Mutating an antibody Fv against the ribonuclease P protein component from Chloroflexota

The target was the ribonuclease P protein component from Chloroflexota, with this sequence: MRGEQYLTKNKQYEAVYHNGNYQAGKELVFRILPNGLDFSRCGIVVSRNVGKAVVRNKVKRRVREILGKITLHPGFDIVVIARASAAEAKYSEIKKTAEDILLRAGLLAGEYEGSSSKTD

The starting Fv, numbered sequentially along each chain, was: VH: QVQLVQSGAEVKKPGASVKLSCKASGYTSTRLAIHWVRQAPGQSLEWLGWIIPKTGSTQYSQKFQDRVTITRDTSARTSYMELSSLRSGDTAVYFCAREDPGIPLGIPAYWGKGTLVTVSS VL: DIQMTQSPDSLAVSLGERATINCKSSQSEVDGIPVNPAVAWYQQKPGQPPKVLIYWTSNRYSGVPDRFSASGSGTDFTLTISSLQAADVAVYYCHQNFNGIETFGQGTKVEIK

Here is the predicted structure of the unmutated complex.
Amino acid sequence: MRGEQYLTKNKQYEAVYHNGNYQAGKELVFRILPNGLDFSRCGIVVSRNVGKAVVRNKVKRRVREILGKITLHPGFDIVVIARASAAEAKYSEIKKTAEDILLRAGLLAGEYEGSSSKTD
Amino acid sequence: QVQLVQSGAEVKKPGASVKLSCKASGYTSTRLAIHWVRQAPGQSLEWLGWIIPKTGSTQYSQKFQDRVTITRDTSARTSYMELSSLRSGDTAVYFCAREDPGIPLGIPAYWGKGTLVTVSS
Amino acid sequence: DIQMTQSPDSLAVSLGERATINCKSSQSEVDGIPVNPAVAWYQQKPGQPPKVLIYWTSNRYSGVPDRFSASGSGTDFTLTISSLQAADVAVYYCHQNFNGIETFGQGTKVEIK
Repeated sequence: MRGEQYLTKNKQYEAVYHNGNYQAGKELVFRILPNGLDFSRCGIVVSRNVGKAVVRNKVKRRVREILGKITLHPGFDIVVIARASAAEAKYSEIKKTAEDILLRAGLLAGEYEGSSSKTD
Repeated sequence: QVQLVQSGAEVKKPGASVKLSCKASGYTSTRLAIHWVRQAPGQSLEWLGWIIPKTGSTQYSQKFQDRVTITRDTSARTSYMELSSLRSGDTAVYFCAREDPGIPLGIPAYWGKGTLVTVSS
Repeated sequence: DIQMTQSPDSLAVSLGERATINCKSSQSEVDGIPVNPAVAWYQQKPGQPPKVLIYWTSNRYSGVPDRFSASGSGTDFTLTISSLQAADVAVYYCHQNFNGIETFGQGTKVEIK
């Protein structure tokens, strides 16, 4: 994800947190809200029960890194919330949870996945 | 334009199991979930579960989770649904359906024609 | 699982008139967190599998005529057919997705009066 595609204002986070559709896995919760734009924006929240500031910053950095490698379907504001179990999880486990949620939510973009005639 | 080809009609006795198949004609994405949905004669639609072929990840309806197993064979582009401990109330048409990548928060969009399962003694 | 309850169970509407179908979800919150299910609407004609009309509350699926519209928030959702045509005689289902769990409403049969 590009830097300008992040949620930066408290009002944006509040709207998504309270109005977005809820999708949860072991280490992460996603709140997903249509935004009416031609691009998507992400915000990352680390729950206070994840640990002390050093632990929370490490978790936040890992989640940002995972999300930065993903192309999202346009038109959504997304808040990703790290749960307490994220502190104890391996990077690969958090990555799998994020990818599983995004796959089942249909938010992974940039491929013609619905066409049966597409090969290679 | 994916066509989903479902296995033929089944007649089963109470207590038995049935395993139905759903094969995509041609190439299809393994990232898109395959859903299984049933409809008893004259009744509403009941969602059974989905599987994401790429990962094997599944989700099941609470009502059916103890009796349904959804699996896949990605090389064969086929999903299977097995329902165990059959009873007369399981008589229904069983549909498979695939998601459309153009629809966020995936839902069953491309449907097979369905397979009739009749459970009678 | 969230339950979806449609009303009415059946509806007879004169050709060219407006048909309105309501759908209500059983929960507004889980542990104090608003649910906000993603709601879809399906049309099913006899002997056919269902077809998508609306996804994520109000978005019309490709090829669906403009006379179909939908809205809703919280627990209350509505499908509207602004000018009923003969081709619209069918059973209509609302459908929700919440945390990967999906459920259908019981269906609403729409007929020409």

All structures and binding effects described here were predicted by computation, and none was measured in the laboratory.

Trial 1. The mutations VL N36K and VL N99M were made together. N36, in CDR-L1, hydrogen-bonded to the backbone of target H18 and N19 and, through its own backbone, to N21. N99, in CDR-L3, paired backbones with target Y22 and hydrogen-bonded to R104 and the A24 backbone. With both substitutions, predicted affinity fell steeply, and the starting design remained the current lead. The complex could not be modelled reliably, leaving no new contacts to inspect. Losing the amides' hydrogen bonds may have contributed, but neither mutation could be blamed individually.

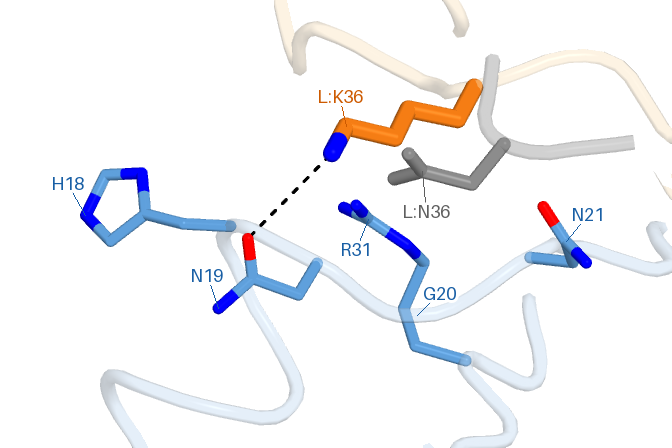
VL N36K beside target H18, N19, G20, N21 and R31, with the old side chain gray, the new one orange and target residues blue. These views use one predicted model apiece and draw its polar contacts as dashes; some don't hold up in repeat predictions, and the text doesn't count them.

Trial 2. VH L32R in CDR-H1 was paired with VL G32E in CDR-L1. Neither original residue had a lasting contact with the target. The takeaway was that predicted binding improved, and this variant became the current lead. VH R32 lay against target G106, just past the end of a helix, and hydrogen-bonded to its backbone, while VL E32 made no consistent contact. Elsewhere, VH K54 gained a salt bridge to target E113, and VL P34 left target H18. Arginine's reach and hydrogen-bond donors suit exposed backbone carbonyls, making it the more plausible contributor, though it was not tested alone.

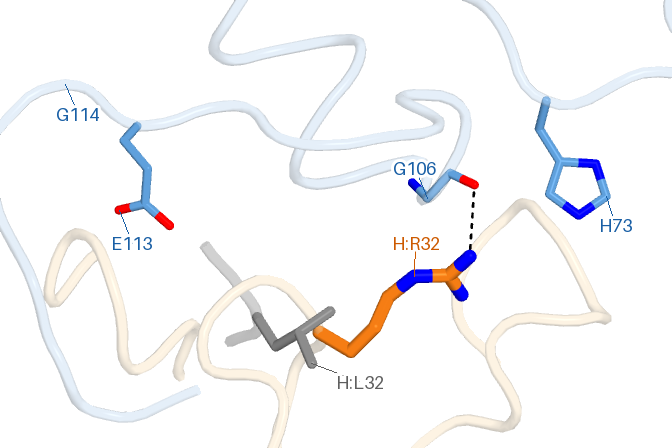
VH L32R with target H73, G106, E113 and G114.

Trial 3. VH W50Y replaced a CDR-H2 tryptophan that rested against target R104. As a variant of the current lead, it was predicted to bind about equally well and was not kept. Y50 only grazed R104. The VH K54 salt bridge disappeared, and VL A38 came up against target N21. The smaller ring apparently sufficed, or the new contact made up the difference.

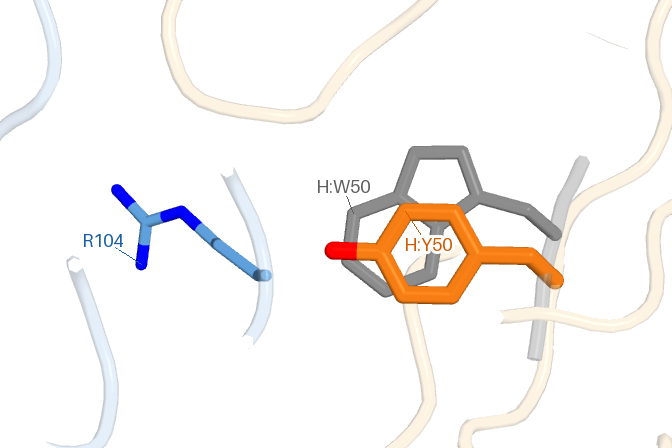
VH W50Y with target R104.

Trial 4. VH K54R lengthened the CDR-H2 side chain that formed the salt bridge with target E113. With this mutation, the binder likely ranked alongside the current lead in predicted affinity, so lysine stayed. R54 kept the charge but found no stable partner. The bridge had now been lost twice without evident cost, suggesting that this ion pair near the target's C-terminus contributed little.

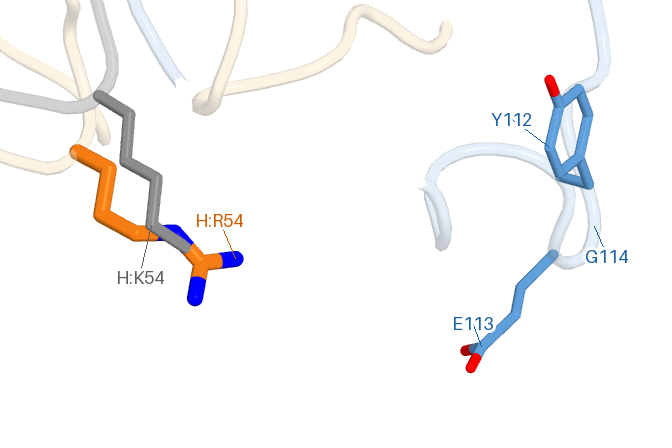
VH K54R with target Y112, E113 and G114.

Trial 5. VH A33Q changed a CDR-H1 alanine that had no regular contact with the target. With glutamine there, predicted affinity rose, and the variant became the current lead. Q33 hydrogen-bonded to the backbone of target R104, near the helix end. VH L105 also gained contact with target I32, and VL N36 bonded to the target G20 backbone, while the VH R32 bond to target G106 and the VH K54 salt bridge were lost. Glutamine probably helped by reaching a backbone group that alanine could neither reach nor bond to.

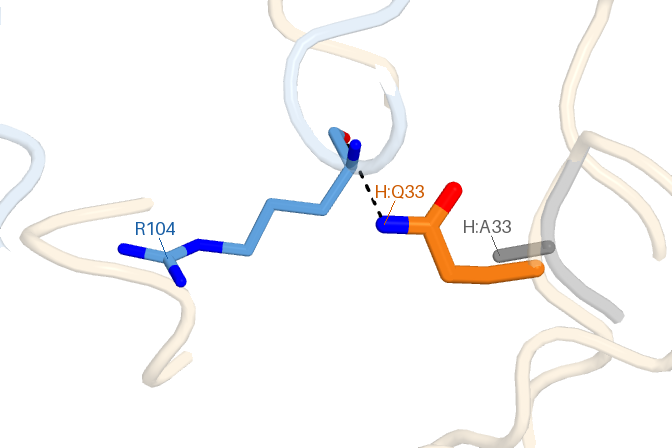
VH A33Q with target R104.

Trial 6. VL N97Q added one methylene to a CDR-L3 residue that, in the current lead, bonded to target N21 only through its backbone. The prediction here was improved binding, and the mutation was carried forward. Q97 hydrogen-bonded to both N21 and Q23, although VL N36 lost its bond to target G20. These two target side chains project from the same face of a strand, and the extra length presumably let one amide engage both.

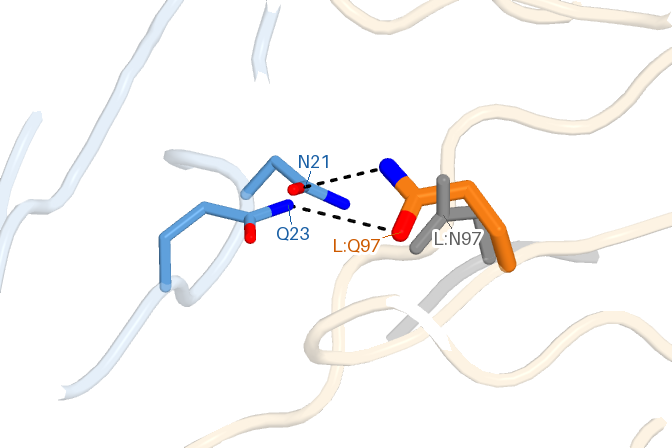
VL N97Q with target N21 and Q23.

Trial 7. VH G102K put a side chain on a CDR-H3 glycine whose backbone hydrogen-bonded to target H73. The variant was modelled as about as effective a binder as the current lead and was set aside. K102 merely brushed H73, and VL V30 picked up a contact with target Y22. The glycine's bond to this target loop seemed dispensable, and lysine found no partner for its charge.

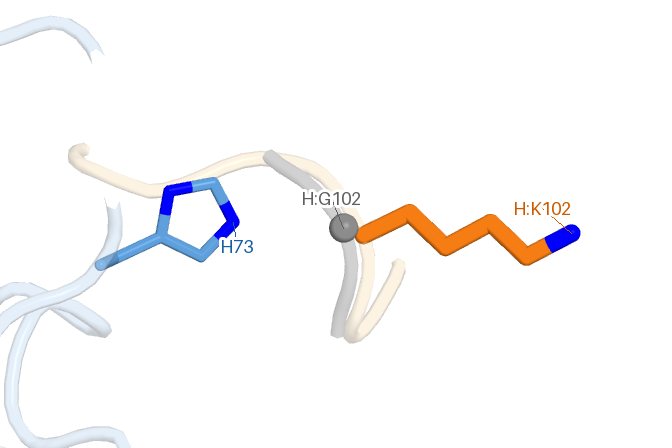
VH G102K with target H73.

Trial 8. VH P101R in CDR-H3 was combined with VL V35P in CDR-L1. P101 had only skimmed target H73, and V35 had no persistent contact. With this pair, the binder ranked far below the current lead in predicted affinity and was discarded. R101 made marginal contact with target H73 and Y112, P35 did likewise with H18, N19 and G20, and VH L105 settled against target A105. These contacts did not explain the drop. Proline may have constrained CDR-L1, or arginine may have been hard to accommodate, but the two effects could not be separated.

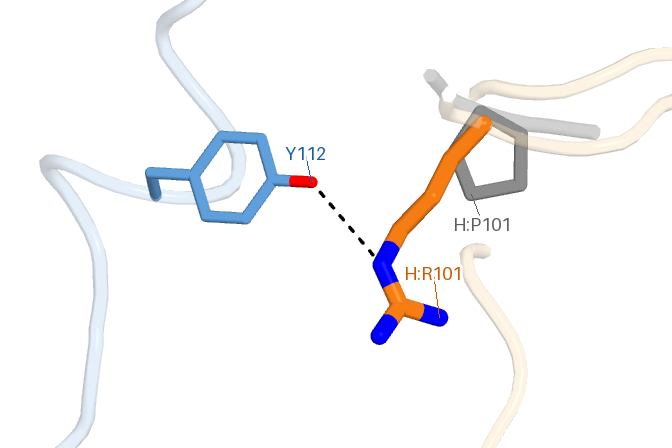
VH P101R with target Y112.

Trial 9. VH L105D replaced a CDR-H3 leucine that sat against target N21 and I32 and shared a backbone hydrogen bond with A105. With aspartate there, predicted affinity fell, and leucine was retained. The Fv shifted on the target, and D105 bonded backbone to backbone with target G106 instead. VH R31 lost target L103, and VH Q33 and W50 both lost target R104. New contacts from VH P101 to target H73, and from VL V30 and V35 to target Y22, evidently did not compensate. A carboxylate was probably a poor fit for this partly nonpolar site, where it would have to shed water without a countercharge.

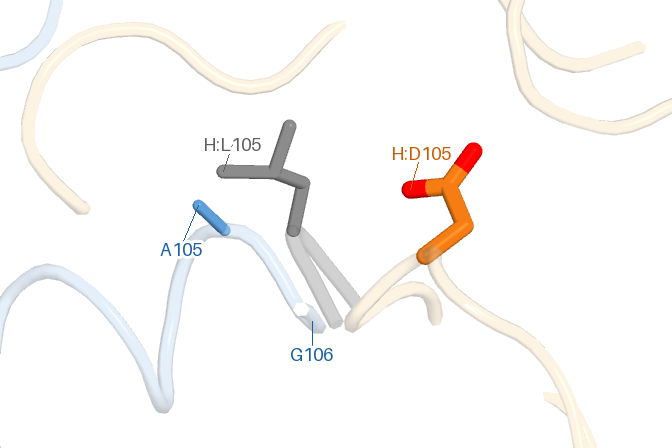
VH L105D with target A105 and G106, the old binder laid onto the new pose.

Trial 10. VH G102E returned to the glycine whose backbone bonded to target H73, this time with an acidic side chain. The upshot was that predicted binding held steady, and the current lead stood. E102 had only a glancing contact with H73. Since opposite charges gave the same outcome, a side chain here probably had little to do with the target.

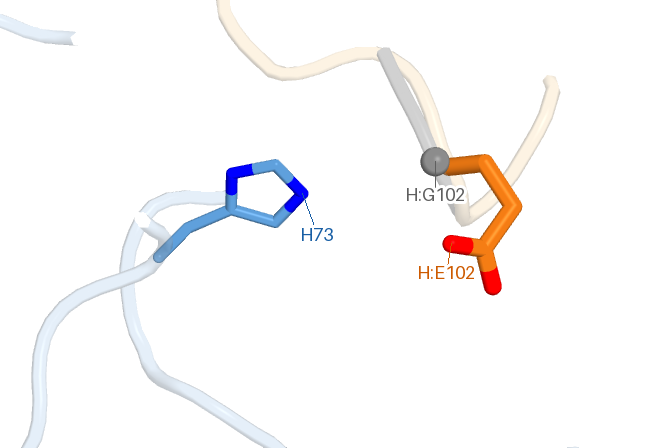
VH G102E with target H73.

Trial 11. VL N36L exchanged an amide for a nonpolar side chain of similar size. N36 lay against target N19 and hydrogen-bonded to the H18 backbone and to N21. This variant was expected to bind about as well as the current lead and was not adopted. L36 kept the N19 contact without either hydrogen bond, VL I33 moved from target Y22 to Y17, and VL V30 met Y22. The bonds of N36 therefore looked replaceable, hinting that the loss in trial 1 came from the lysine, from VL N99M or from their combination.

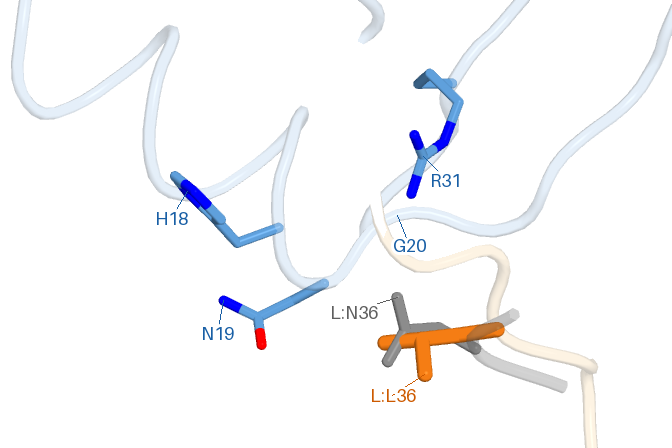
VL N36L with target H18, N19, G20 and R31.

Trial 12. VH S57Y in CDR-H2 and VH G106Q in CDR-H3 enlarged two small residues. S57 had no sustained contact, and VH G106 only just reached target A105. With both, the binder ranked below the current lead in predicted affinity, and neither was kept. Y57 grazed target D100, Q106 hydrogen-bonded to the target R104 backbone, and VH L105 gained contact with target A105. The added contacts did not account for the decline. Crowding near VH Q33, which already bonded to that backbone, was one possibility, but the tyrosine could also have been responsible.

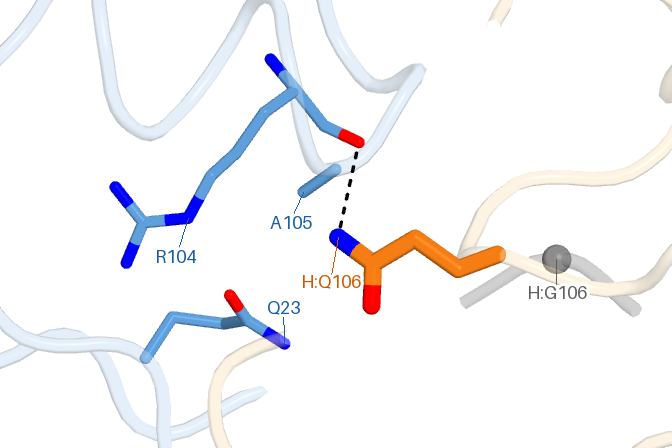
VH G106Q with target Q23, R104 and A105.

Trial 13. VH L105V was made together with VL I33L. L105 contacted target N21, I32 and the A105 backbone, while VL I33, in CDR-L1, leaned on target Y22. With the two mutations, predicted affinity was essentially unchanged, and the current lead was kept. The pose shifted, leaving V105 in faint contact with target A105 and G106, and L33 against target Y17, H18 and R31. VH R31, Q33 and P104 lost their contacts with target L103, R104 and G106, respectively. In exchange, VH R32 bonded to the target L108 backbone, and VL V30 and V35 engaged target Y22. Gains and losses may have balanced, so valine could not be assumed harmless on its own.

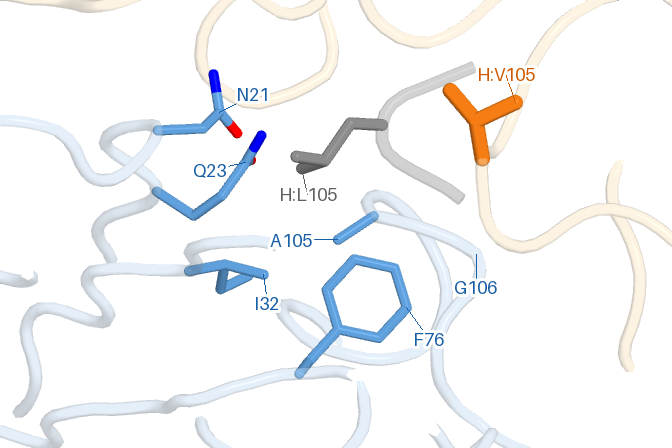
VH L105V with target N21, Q23, I32, F76, A105 and G106.

Trial 14. VH P101S replaced the CDR-H3 proline that skimmed target H73. The result was no clear change in predicted binding, and proline stayed. S101 made no dependable contact, and VL N36 regained its bond to the target G20 backbone. The loop apparently did not need the proline ring.

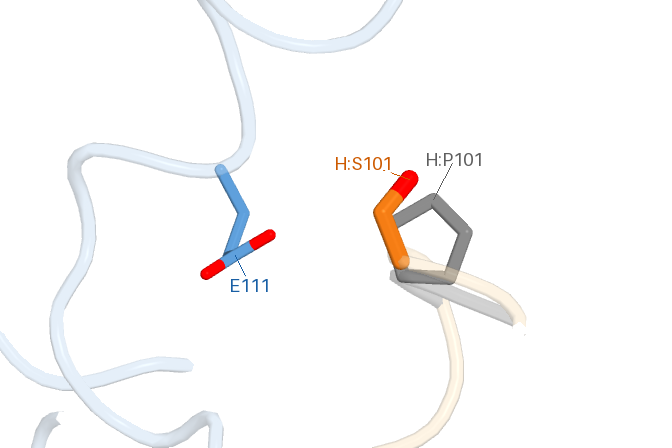
VH P101S with target E111.

Trial 15. VH P101G removed the side chain altogether from the same position, at the fringe of target H73. The variant was predicted to match the current lead and was not carried forward. G101 still grazed H73, VL I33 gained contact with target R31, and VL N36 again bonded to target G20. Small residues seemed interchangeable here, so losing the proline was unlikely, by itself, to explain trial 8.

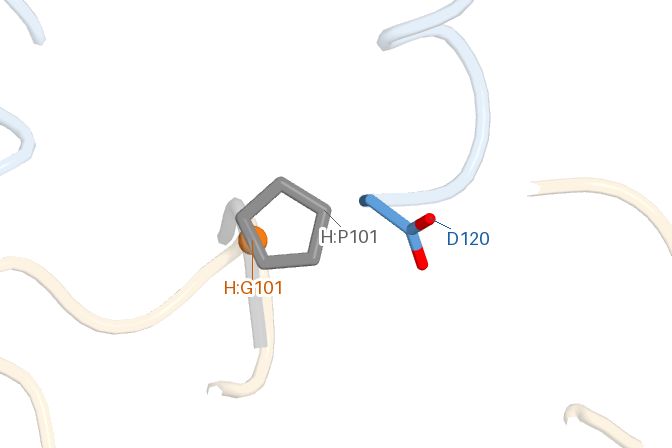
VH P101G with target D120.

The best design overall came from trial 6 and carried VH L32R, VH A33Q, VL G32E and VL N97Q. It was predicted to bind far better than the starting Fv, with a confidently modelled interface. Its sequence was: VH: QVQLVQSGAEVKKPGASVKLSCKASGYTSTRRQIHWVRQAPGQSLEWLGWIIPKTGSTQYSQKFQDRVTITRDTSARTSYMELSSLRSGDTAVYFCAREDPGIPLGIPAYWGKGTLVTVSS VL: DIQMTQSPDSLAVSLGERATINCKSSQSEVDEIPVNPAVAWYQQKPGQPPKVLIYWTSNRYSGVPDRFSASGSGTDFTLTISSLQAADVAVYYCHQQFNGIETFGQGTKVEIK

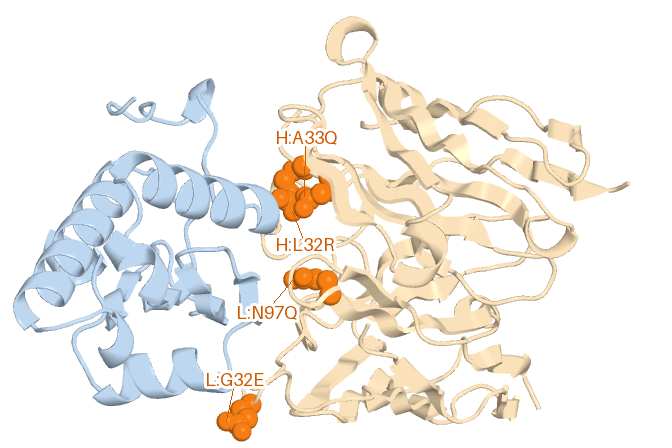
The whole final complex, with the target pale blue, the binder pale orange and the side chains that differ from the start shown as orange spheres.

The predictions favored a binder that held two parts of the target. At the helix end spanning target L103 to G106, they favored long polar side chains that reached the backbone: glutamine at VH 33 and, less certainly, arginine at VH 32. VH R31 and I52 covered target L103, and an aromatic residue at VH 50, tryptophan or tyrosine, sat by target R104. Along the strand from target N21 to A24, they favored glutamine at VL 97 and retaining asparagine at VL 99, although the latter was never mutated alone. Nonpolar residues completed the modelled interface, with VH L105 on target I32, VH P104 and VL W56 on target F76, and VL I33 and F98 on target Y22. Of these, only VH L105 was mutated singly.

The predictions argued against aspartate at VH 105 and against three pairs: VL N36K with N99M, VH P101R with VL V35P, and VH S57Y with G106Q. They showed little preference among the single substitutions tried at VH 54, VH 101, VH 102 and VL 36, and gave no reason to pursue the salt bridge to target E113.